# Editing a minibinder against a MoaD/ThiS family protein

The target was a MoaD/ThiS family protein from a Candidatus Bathyarchaeota archaeon. Its binding site combined hydrophobic strand residues, a short helix with neighboring polar loops, and the C-terminal tail.

Target sequence: MKVKLKLYGDLKAKANKSEIELSMPKGSKVRDLLFIISKNFNEEFKEALLNSSGKLKPTIIMLVNGRNIDFINKLETQLADGDIISLVPAVFGG

Starting binder, 83 residues: SEEEEEENEELVNLLVEFLKEASKQPKEALKVLKKSFRGEAKDPKGKEKLKEFAKRQLDSAKDKRPKQYKRFYKRFKEKGLLQ

Folding the sequences together gives this model.
Amino acid sequence: MKVKLKLYGDLKAKANKSEIELSMPKGSKVRDLLFIISKNFNEEFKEALLNSSGKLKPTIIMLVNGRNIDFINKLETQLADGDIISLVPAVFGG
Amino acid sequence: SEEEEEENEELVNLLVEFLKEASKQPKEALKVLKKSFRGEAKDPKGKEKLKEFAKRQLDSAKDKRPKQYKRFYKRFKEKGLLQ
């Protein structure tokens, strides 16, 4: 399946792209997406997005099709083909 | 109802205004967040979660953005967001 990352702010700058398309196994969850990012992206981008344990930094809002994953199932949020995942930095952590 | 829609828009605008003032969010990020907040506010359960999110954002700003915290605290309280 394919998903599209939309990057904002510092993430956009560090990736030098506003959008990234990723292929992943059908049935993948947000946690699997974060693992792919931790293994396949440059160190500056990873450090802007992830903490030292590989989890999403609390200052990053992740939206799946416009819905904050905190209001769905957080890391267990199920992803589907064609999902648009927006990563928005620079809010205060929860 | 039209009253609920106005209340929802006021909540969304207040939260967006706070995030604009308290963080260095670019305009395109604020637009995507505003659309997300509007969607959440349409559902009563989503609206309650949005209020909890708004409170956490304000509380998190207390130490790092004390001027914005003080300025917005009263407005959040007037909208019933601090209960």
């Amino acid at each position: 399946m394919k998903v599209k990352l939309k990057l904002y702010g510092d993430l956009k700058a560090k990736a030098n792209k506003s959008e990234i398309e990723l292929s992943m196994p059908k049935g993948s969850k947000v946690r699997d997406l974060l693992f792919i990012i931790s293994k396949n992206f440059n160190e500056e981008f990873k450090e802007a997005l992830l903490n030292s344990s590989g989890k999403l930094k609390p200052t990053i809002i992740m939206l799946v099709n416009g819905r904050n994953i905190d209001f769905i199932n957080k890391l267990e949020t199920q992803l589907a083909d064609g999902d648009i995942i927006s990563l928005v930095p620079a809010v205060f952590g929860g | 109802s039209e009253e609920e829609e106005e209340e929802n828009e006021e909540l969304v605008n207040l939260l967006v205004e706070f995030l604009k003032e308290a963080s260095k969010q670019p305009k395109e990020a604020l637009k995507v967040l505003k659309k997300s907040f509007r969607g959440e506010a349409k559902d009563p359960k989503g609206k309650e979660k949005l209020k909890e999110f708004a409170k956490r954002q304000l509380d998190s700003a207390k130490d790092k953005r004390p001027k914005q915290y003080k300025r917005f605290y009263k407005r959040f309280k007037e909208k019933g967001l601090l209960q």

The binder's second helix lay against target Tyr8, Ile61, Leu63 and Val88, while its first and third helices met the tail at Val91 and Phe92. Its second and third helices also reached target Phe71. All structures and binding outcomes here were computed rather than measured. Each mutant was built on the running best, initially the starting binder, and compared with it.

## L33A

Binder Leu33, in helix 2, rested against target Ile61 and Val88. The mutant's affinity was estimated to be lower than that of the running best. Ala33 only grazed Ile61, suggesting that a methyl group left this hydrophobic surface poorly covered and offered nothing in exchange.

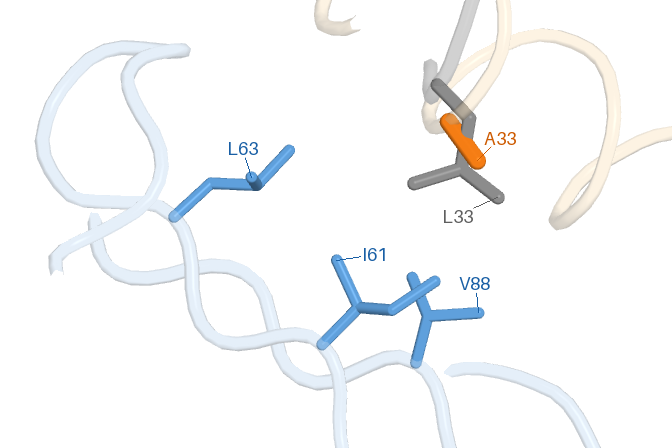
L33A beside target Ile61, Leu63 and Val88, with the old side chain gray, the new one orange and target residues blue. In every panel, a dashed line is a polar contact in that particular model; some don't hold up in repeat predictions, and the text doesn't count them.

## A29I+S36N+G39R

In binder helix 2, Ala29 touched target Tyr8, Ser36 met Leu63 and hydrogen-bonded to the Gly66 backbone, and Gly39 had no stable partner. According to the structural model, these edits increased binding, and they were carried forward.

Ile29 now spanned target Tyr8, Val88 and Pro89, and Asn36 kept the serine's contacts. Arg39 hydrogen-bonded to the target's Asn65 backbone and lay against Arg67 despite their like charges. Added burial or hydrogen bonding may have helped, but no edit was tested alone.

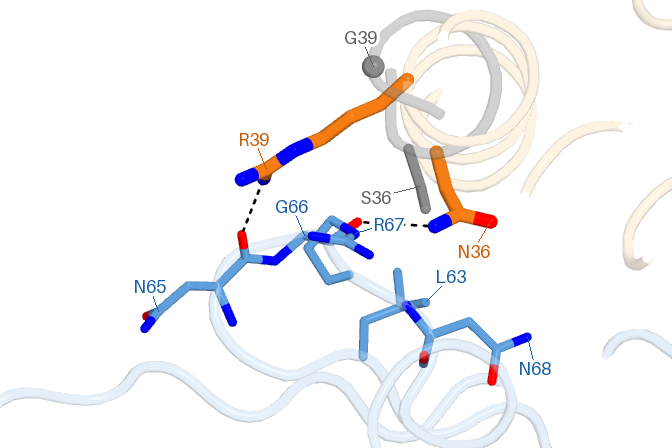
S36N and G39R near target Leu63, Asn65, Gly66 and Arg67.

## Q25I

Binder loop residue Gln25 touched target Ala90 and hydrogen-bonded to the Pro89 backbone. For binding, the predicted result was a gain over the running best, and the edit was kept.

Ile25 contacted target Val88 and Ala90, and the binder shifted, bringing its Pro26 onto target Tyr8 and separating its Glu28 from target Lys12. Better hydrophobic packing apparently outweighed the lost polar contacts.

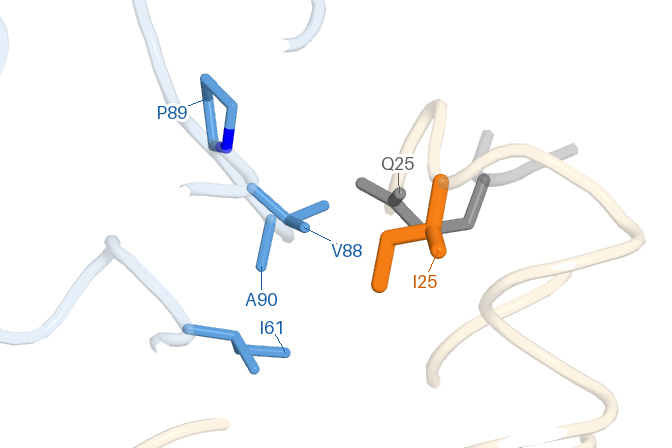
Q25I near target Val88, Pro89 and Ala90, with the old binder overlaid on the new pose.

## P26A+K49E

Binder Pro26, in a loop, met target Tyr8, and Lys49, in helix 3, met target Phe71. The mutant was predicted to perform far worse than the running best. Ala26 lost its contact, while Glu49 still touched Phe71. Either losing the proline ring or placing a negative charge near target Asp70 could have been responsible.

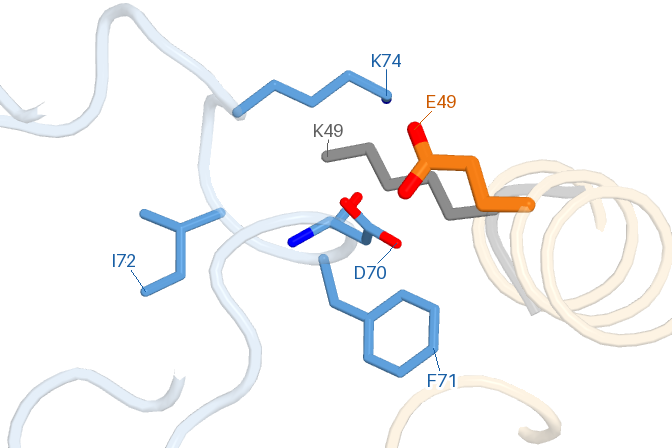
K49E near target Asp70, Phe71 and Lys74.

## I25V+E40L+L50Y

Binder Ile25 covered target Val88 and Ala90, while Glu40 in helix 2 and Leu50 in helix 3 both touched target Phe71. In the prediction, this mutant performed far worse than the running best. Leu40 stayed on Phe71, but Val25 lost Ala90 and Tyr50 found no lasting contact. Poorer packing at two separate patches was a plausible cause.

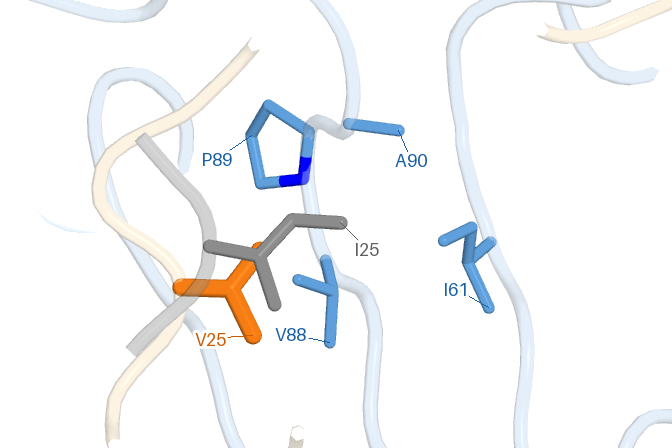
I25V beside target Ile61, Val88 and Ala90.

## N36Y

In the running best, binder Asn36 hydrogen-bonded to the backbone of target Gly66 and Asn68 and touched Phe71. Predicted binding under N36Y was severely impaired. The complex could not be modelled reliably, so the new contacts were unknown. A bulky ring probably could not fit where serine and asparagine had approached the backbone.

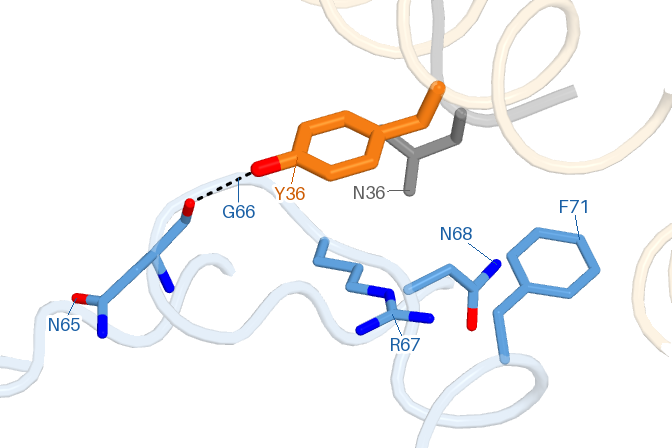
N36Y near target Gly66, Asn68 and Phe71.

## R65Y

Binder Arg65, in the loop after helix 3, lay against target Phe92. The mutant's estimated affinity fell below that of the running best. Tyr65 still met Phe92, so the contacts did not explain the decline.

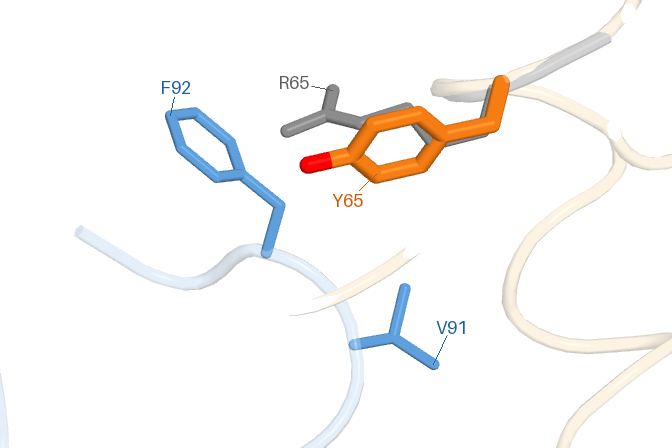
R65Y beside target Val91 and Phe92.

## K49Q

Binder Lys49 rested on target Phe71. In the model, K49Q decreased binding. Gln49 kept that contact, although binder Lys64 left target Phe92. Since glutamate here had also accompanied a loss, the positive charge may have been useful near target Asp70.

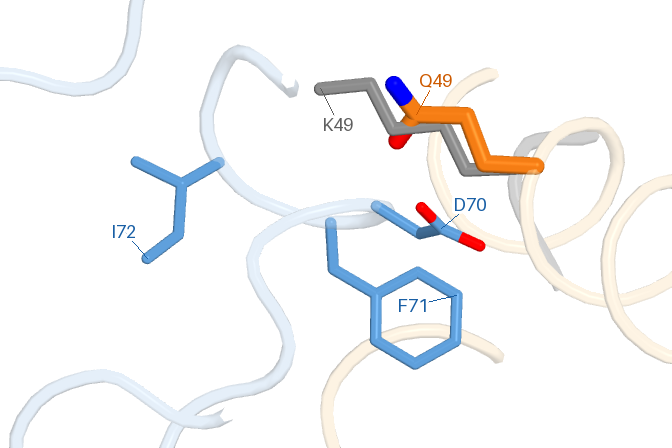
K49Q beside target Asp70, Phe71 and Ile72.

## L33M+R56K

Binder Leu33 touched target Ile61. Arg56, in helix 3, lay against target Pro58, hydrogen-bonded to its backbone and formed a salt bridge with Asp70. The computed result for binding was a loss relative to the running best.

Met33 retained Ile61, and Lys56 kept the salt bridge but lost the hydrogen bond. Binder Ile29 and Asn36 also shed contacts. Arginine's branched tip may have served two partners better, although the methionine could also have contributed.

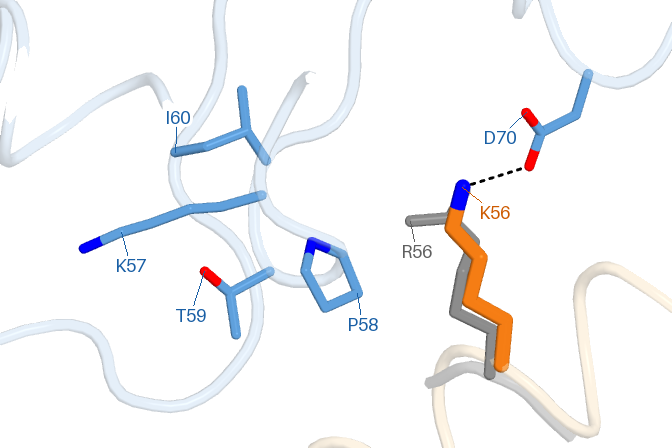
R56K near target Pro58 and Asp70.

## A22G+E40P+A61E

Binder Ala22, in helix 1, brushed target Val91 and Phe92; Glu40 met target Phe71; and Ala61, in helix 3, met Phe92. The mutant was expected to perform far worse than the running best. No dependable bound arrangement emerged. Glycine and proline can both destabilize helices, and glutamate may have crowded Phe92, but these effects could not be separated.

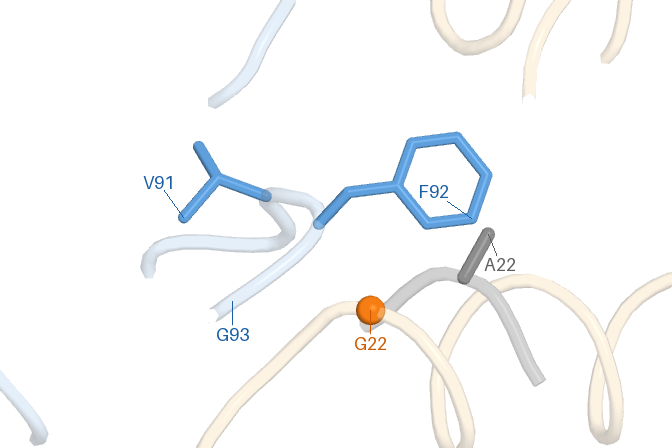
A22G near target Val91, Phe92 and Gly93.

## S23D+E52S+A61E

Binder loop residue Ser23 touched target Ala90 and Val91. In helix 3, Glu52 formed a salt bridge with target Lys74, and Ala61 met target Phe92. As modelled, the mutant performed far worse than the running best.

All three new residues made only glancing contact, and binder Ile25 left target Val88. Likely costs included the broken salt bridge and the carboxylates placed beside a nonpolar tail.

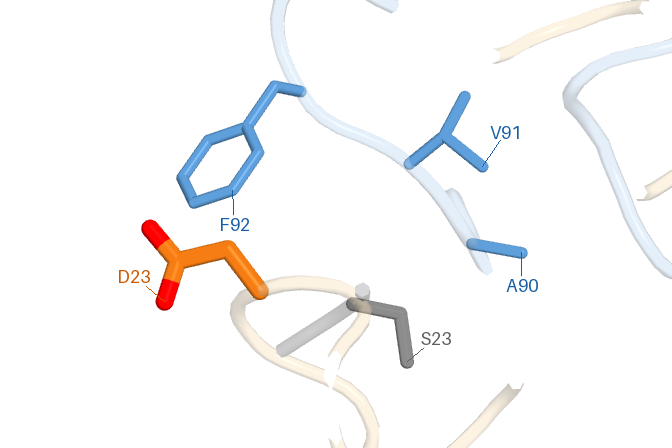
S23D near target Ala90, Val91 and Phe92.

## S23E+E40Q

Binder Ser23 sat against target Ala90 and Val91, and Glu40 against target Phe71. Computed binding under these edits was greatly impaired. Gln40 stayed on Phe71, whereas Glu23 had no consistent partner. Together with the preceding mutant, this suggested that the tail tolerated an acid here poorly, though neither mutant isolated that change.

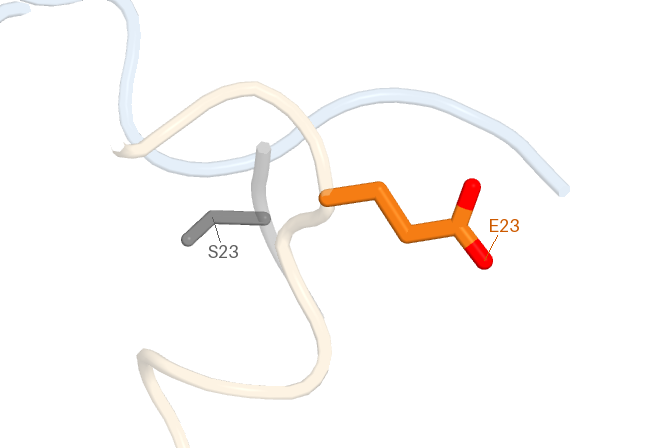
S23E, with the old binder overlaid on the new pose and no target residue close enough to draw.

## L33E+Q57H

Binder Leu33 contacted target Ile61, while Gln57, in helix 3, only skimmed target Pro58, Ile61, Ala90 and Val91. The mutant's affinity was estimated to be higher than that of the running best, and both edits were carried forward.

Glu33 lay against target Asn68 and hydrogen-bonded to it, while binder Asn36 lost its bond to that residue's backbone. His57 settled onto target Ile61. The edits may have been complementary, with histidine covering Ile61 while glutamate found a polar partner that alanine could not reach.

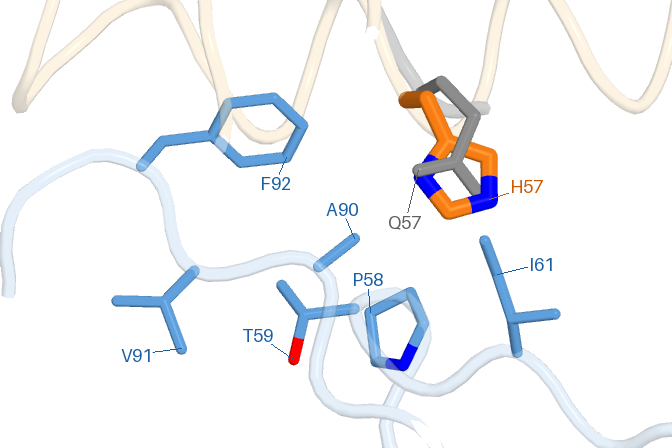
Q57H near target Pro58, Ile61, Ala90 and Val91.

## A22P+K49E

Binder Ala22 now rested on target Phe92, and Lys49 on target Phe71. According to the model, the pair decreased binding. Pro22 met target Val91 instead, and Glu49 kept Phe71 while adding a salt bridge to target Lys74. That bridge apparently did not repay the costs, which perhaps included repulsion from target Asp70.

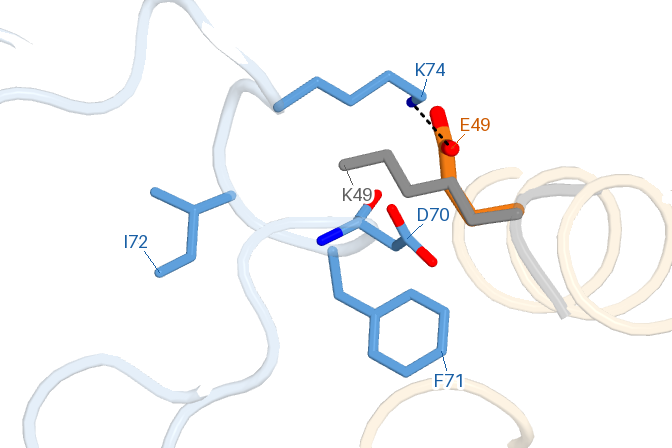
K49E beside target Asp70, Phe71, Ile72 and Lys74.

## A22P

Binder Ala22, against target Phe92, was next changed alone. The predicted result for binding was near parity with the running best, and the edit was not kept. Pro22 touched both target Val91 and Phe92. Proline thus seemed tolerable at this helix end, pointing to K49E as the likelier cause of the preceding loss.

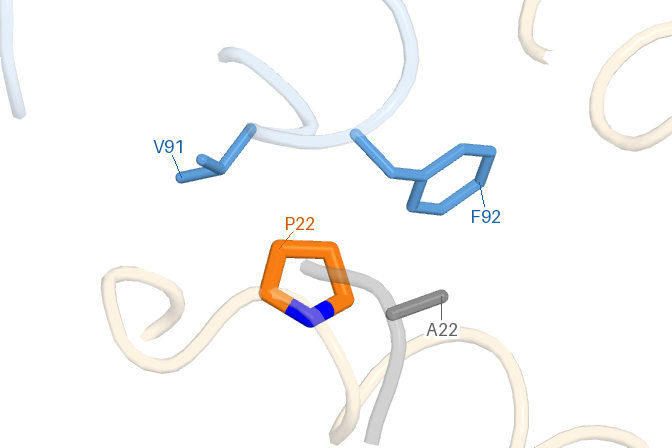
A22P beside target Val91 and Phe92.

## F18M

Binder Phe18, in helix 1, leaned on target Phe92. The mutant was predicted to perform worse than the running best. Met18 scarcely reached Phe92, and although contacts formed elsewhere, they probably could not replace the packing between two aromatic rings.

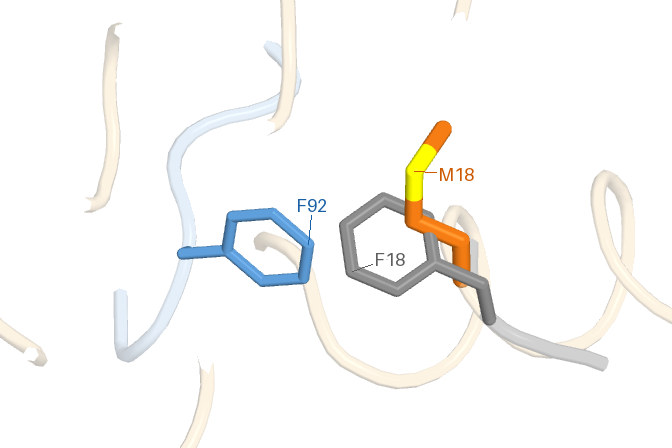
F18M beside target Phe92.

## A22P+G46L+S60A

Binder Ala22 and Ser60 both touched target Phe92, while Gly46, which shared helix 3 with Ser60, had no regular contact. In the calculation, the mutant performed far worse than the running best.

The new residues made only marginal contacts, and binder Asn36 and Phe37 both lost target Phe71. Leu46 may have disturbed the packing around that ring, but its effect was not isolated.

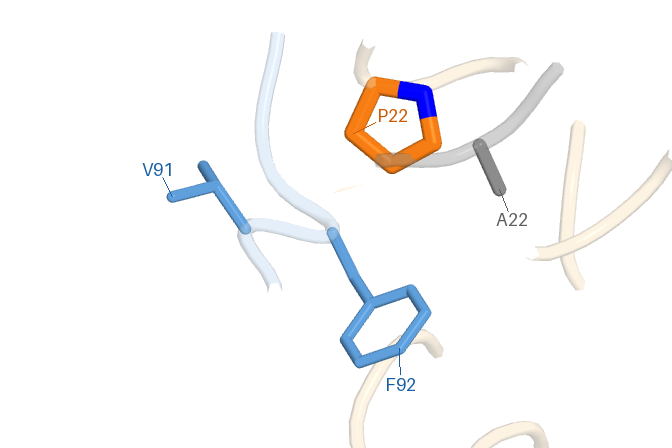
A22P near target Val91 and Phe92.

## S60G

Binder Ser60 bordered target Phe92. Predicted binding under S60G was essentially preserved, and the running best stayed unchanged. Gly60 only brushed target Thr59 and Phe92, while binder His57 gained contact with Thr59. The serine side chain therefore seemed to contribute little.

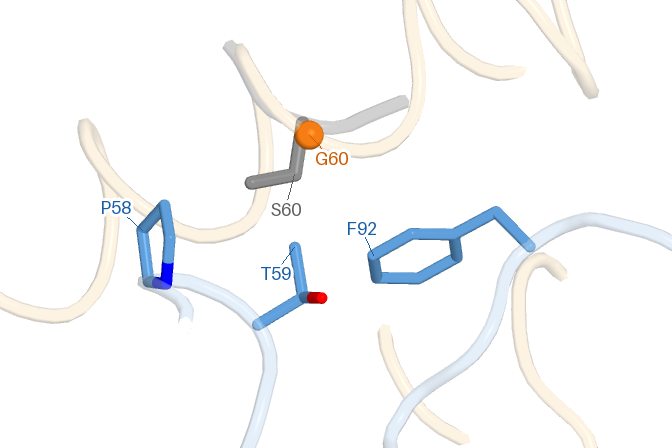
S60G near target Pro58, Thr59 and Phe92.

## The overall best and what the target wanted

The best design carried Q25I+A29I+L33E+S36N+G39R+Q57H. It was predicted to bind far better than the start, and its interface was modelled with confidence.

Final sequence: SEEEEEENEELVNLLVEFLKEASKIPKEILKVEKKNFRREAKDPKGKEKLKEFAKRHLDSAKDKRPKQYKRFYKRFKEKGLLQ

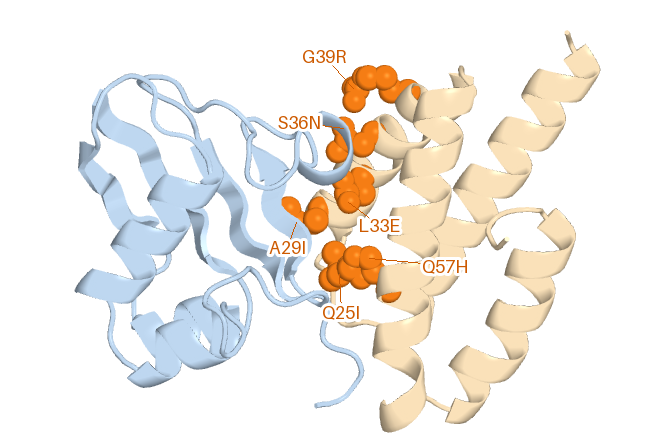
The final complex, with the target pale blue, the binder pale orange and side chains that differ from the start as orange spheres.

Across the target's Tyr8, Val88 and Ala90, the predictions favored substantial nonpolar side chains. Isoleucine at binder position 25 had the clearest support, while the evidence for Ile29 and Pro26 came from combined edits. At the target's polar loop, they favored a small hydrogen-bonding residue at binder position 36, accompanied by Arg39, and Glu33 paired with His57 to cover target Ile61.

The target's two phenylalanines were best kept surrounded. Phe92 favored an aromatic ring at binder position 18 and arginine over tyrosine at 65, with some latitude at 22 and 60. Phe71 was enclosed by binder Asn36, Phe37, Glu40, Lys49, Leu50 and Phe53, with the positive charge at 49 apparently preferred. Nearby, binder Arg56 and Glu52 paired with target Asp70 and Lys74, respectively.

The predictions disfavored bulk at binder position 36, alanine at 33 and the tested replacements for Lys49. Less directly, they argued against acids at 23 or 61, shortening Ile25, proline within helix 2, and larger residues at 46 or 50.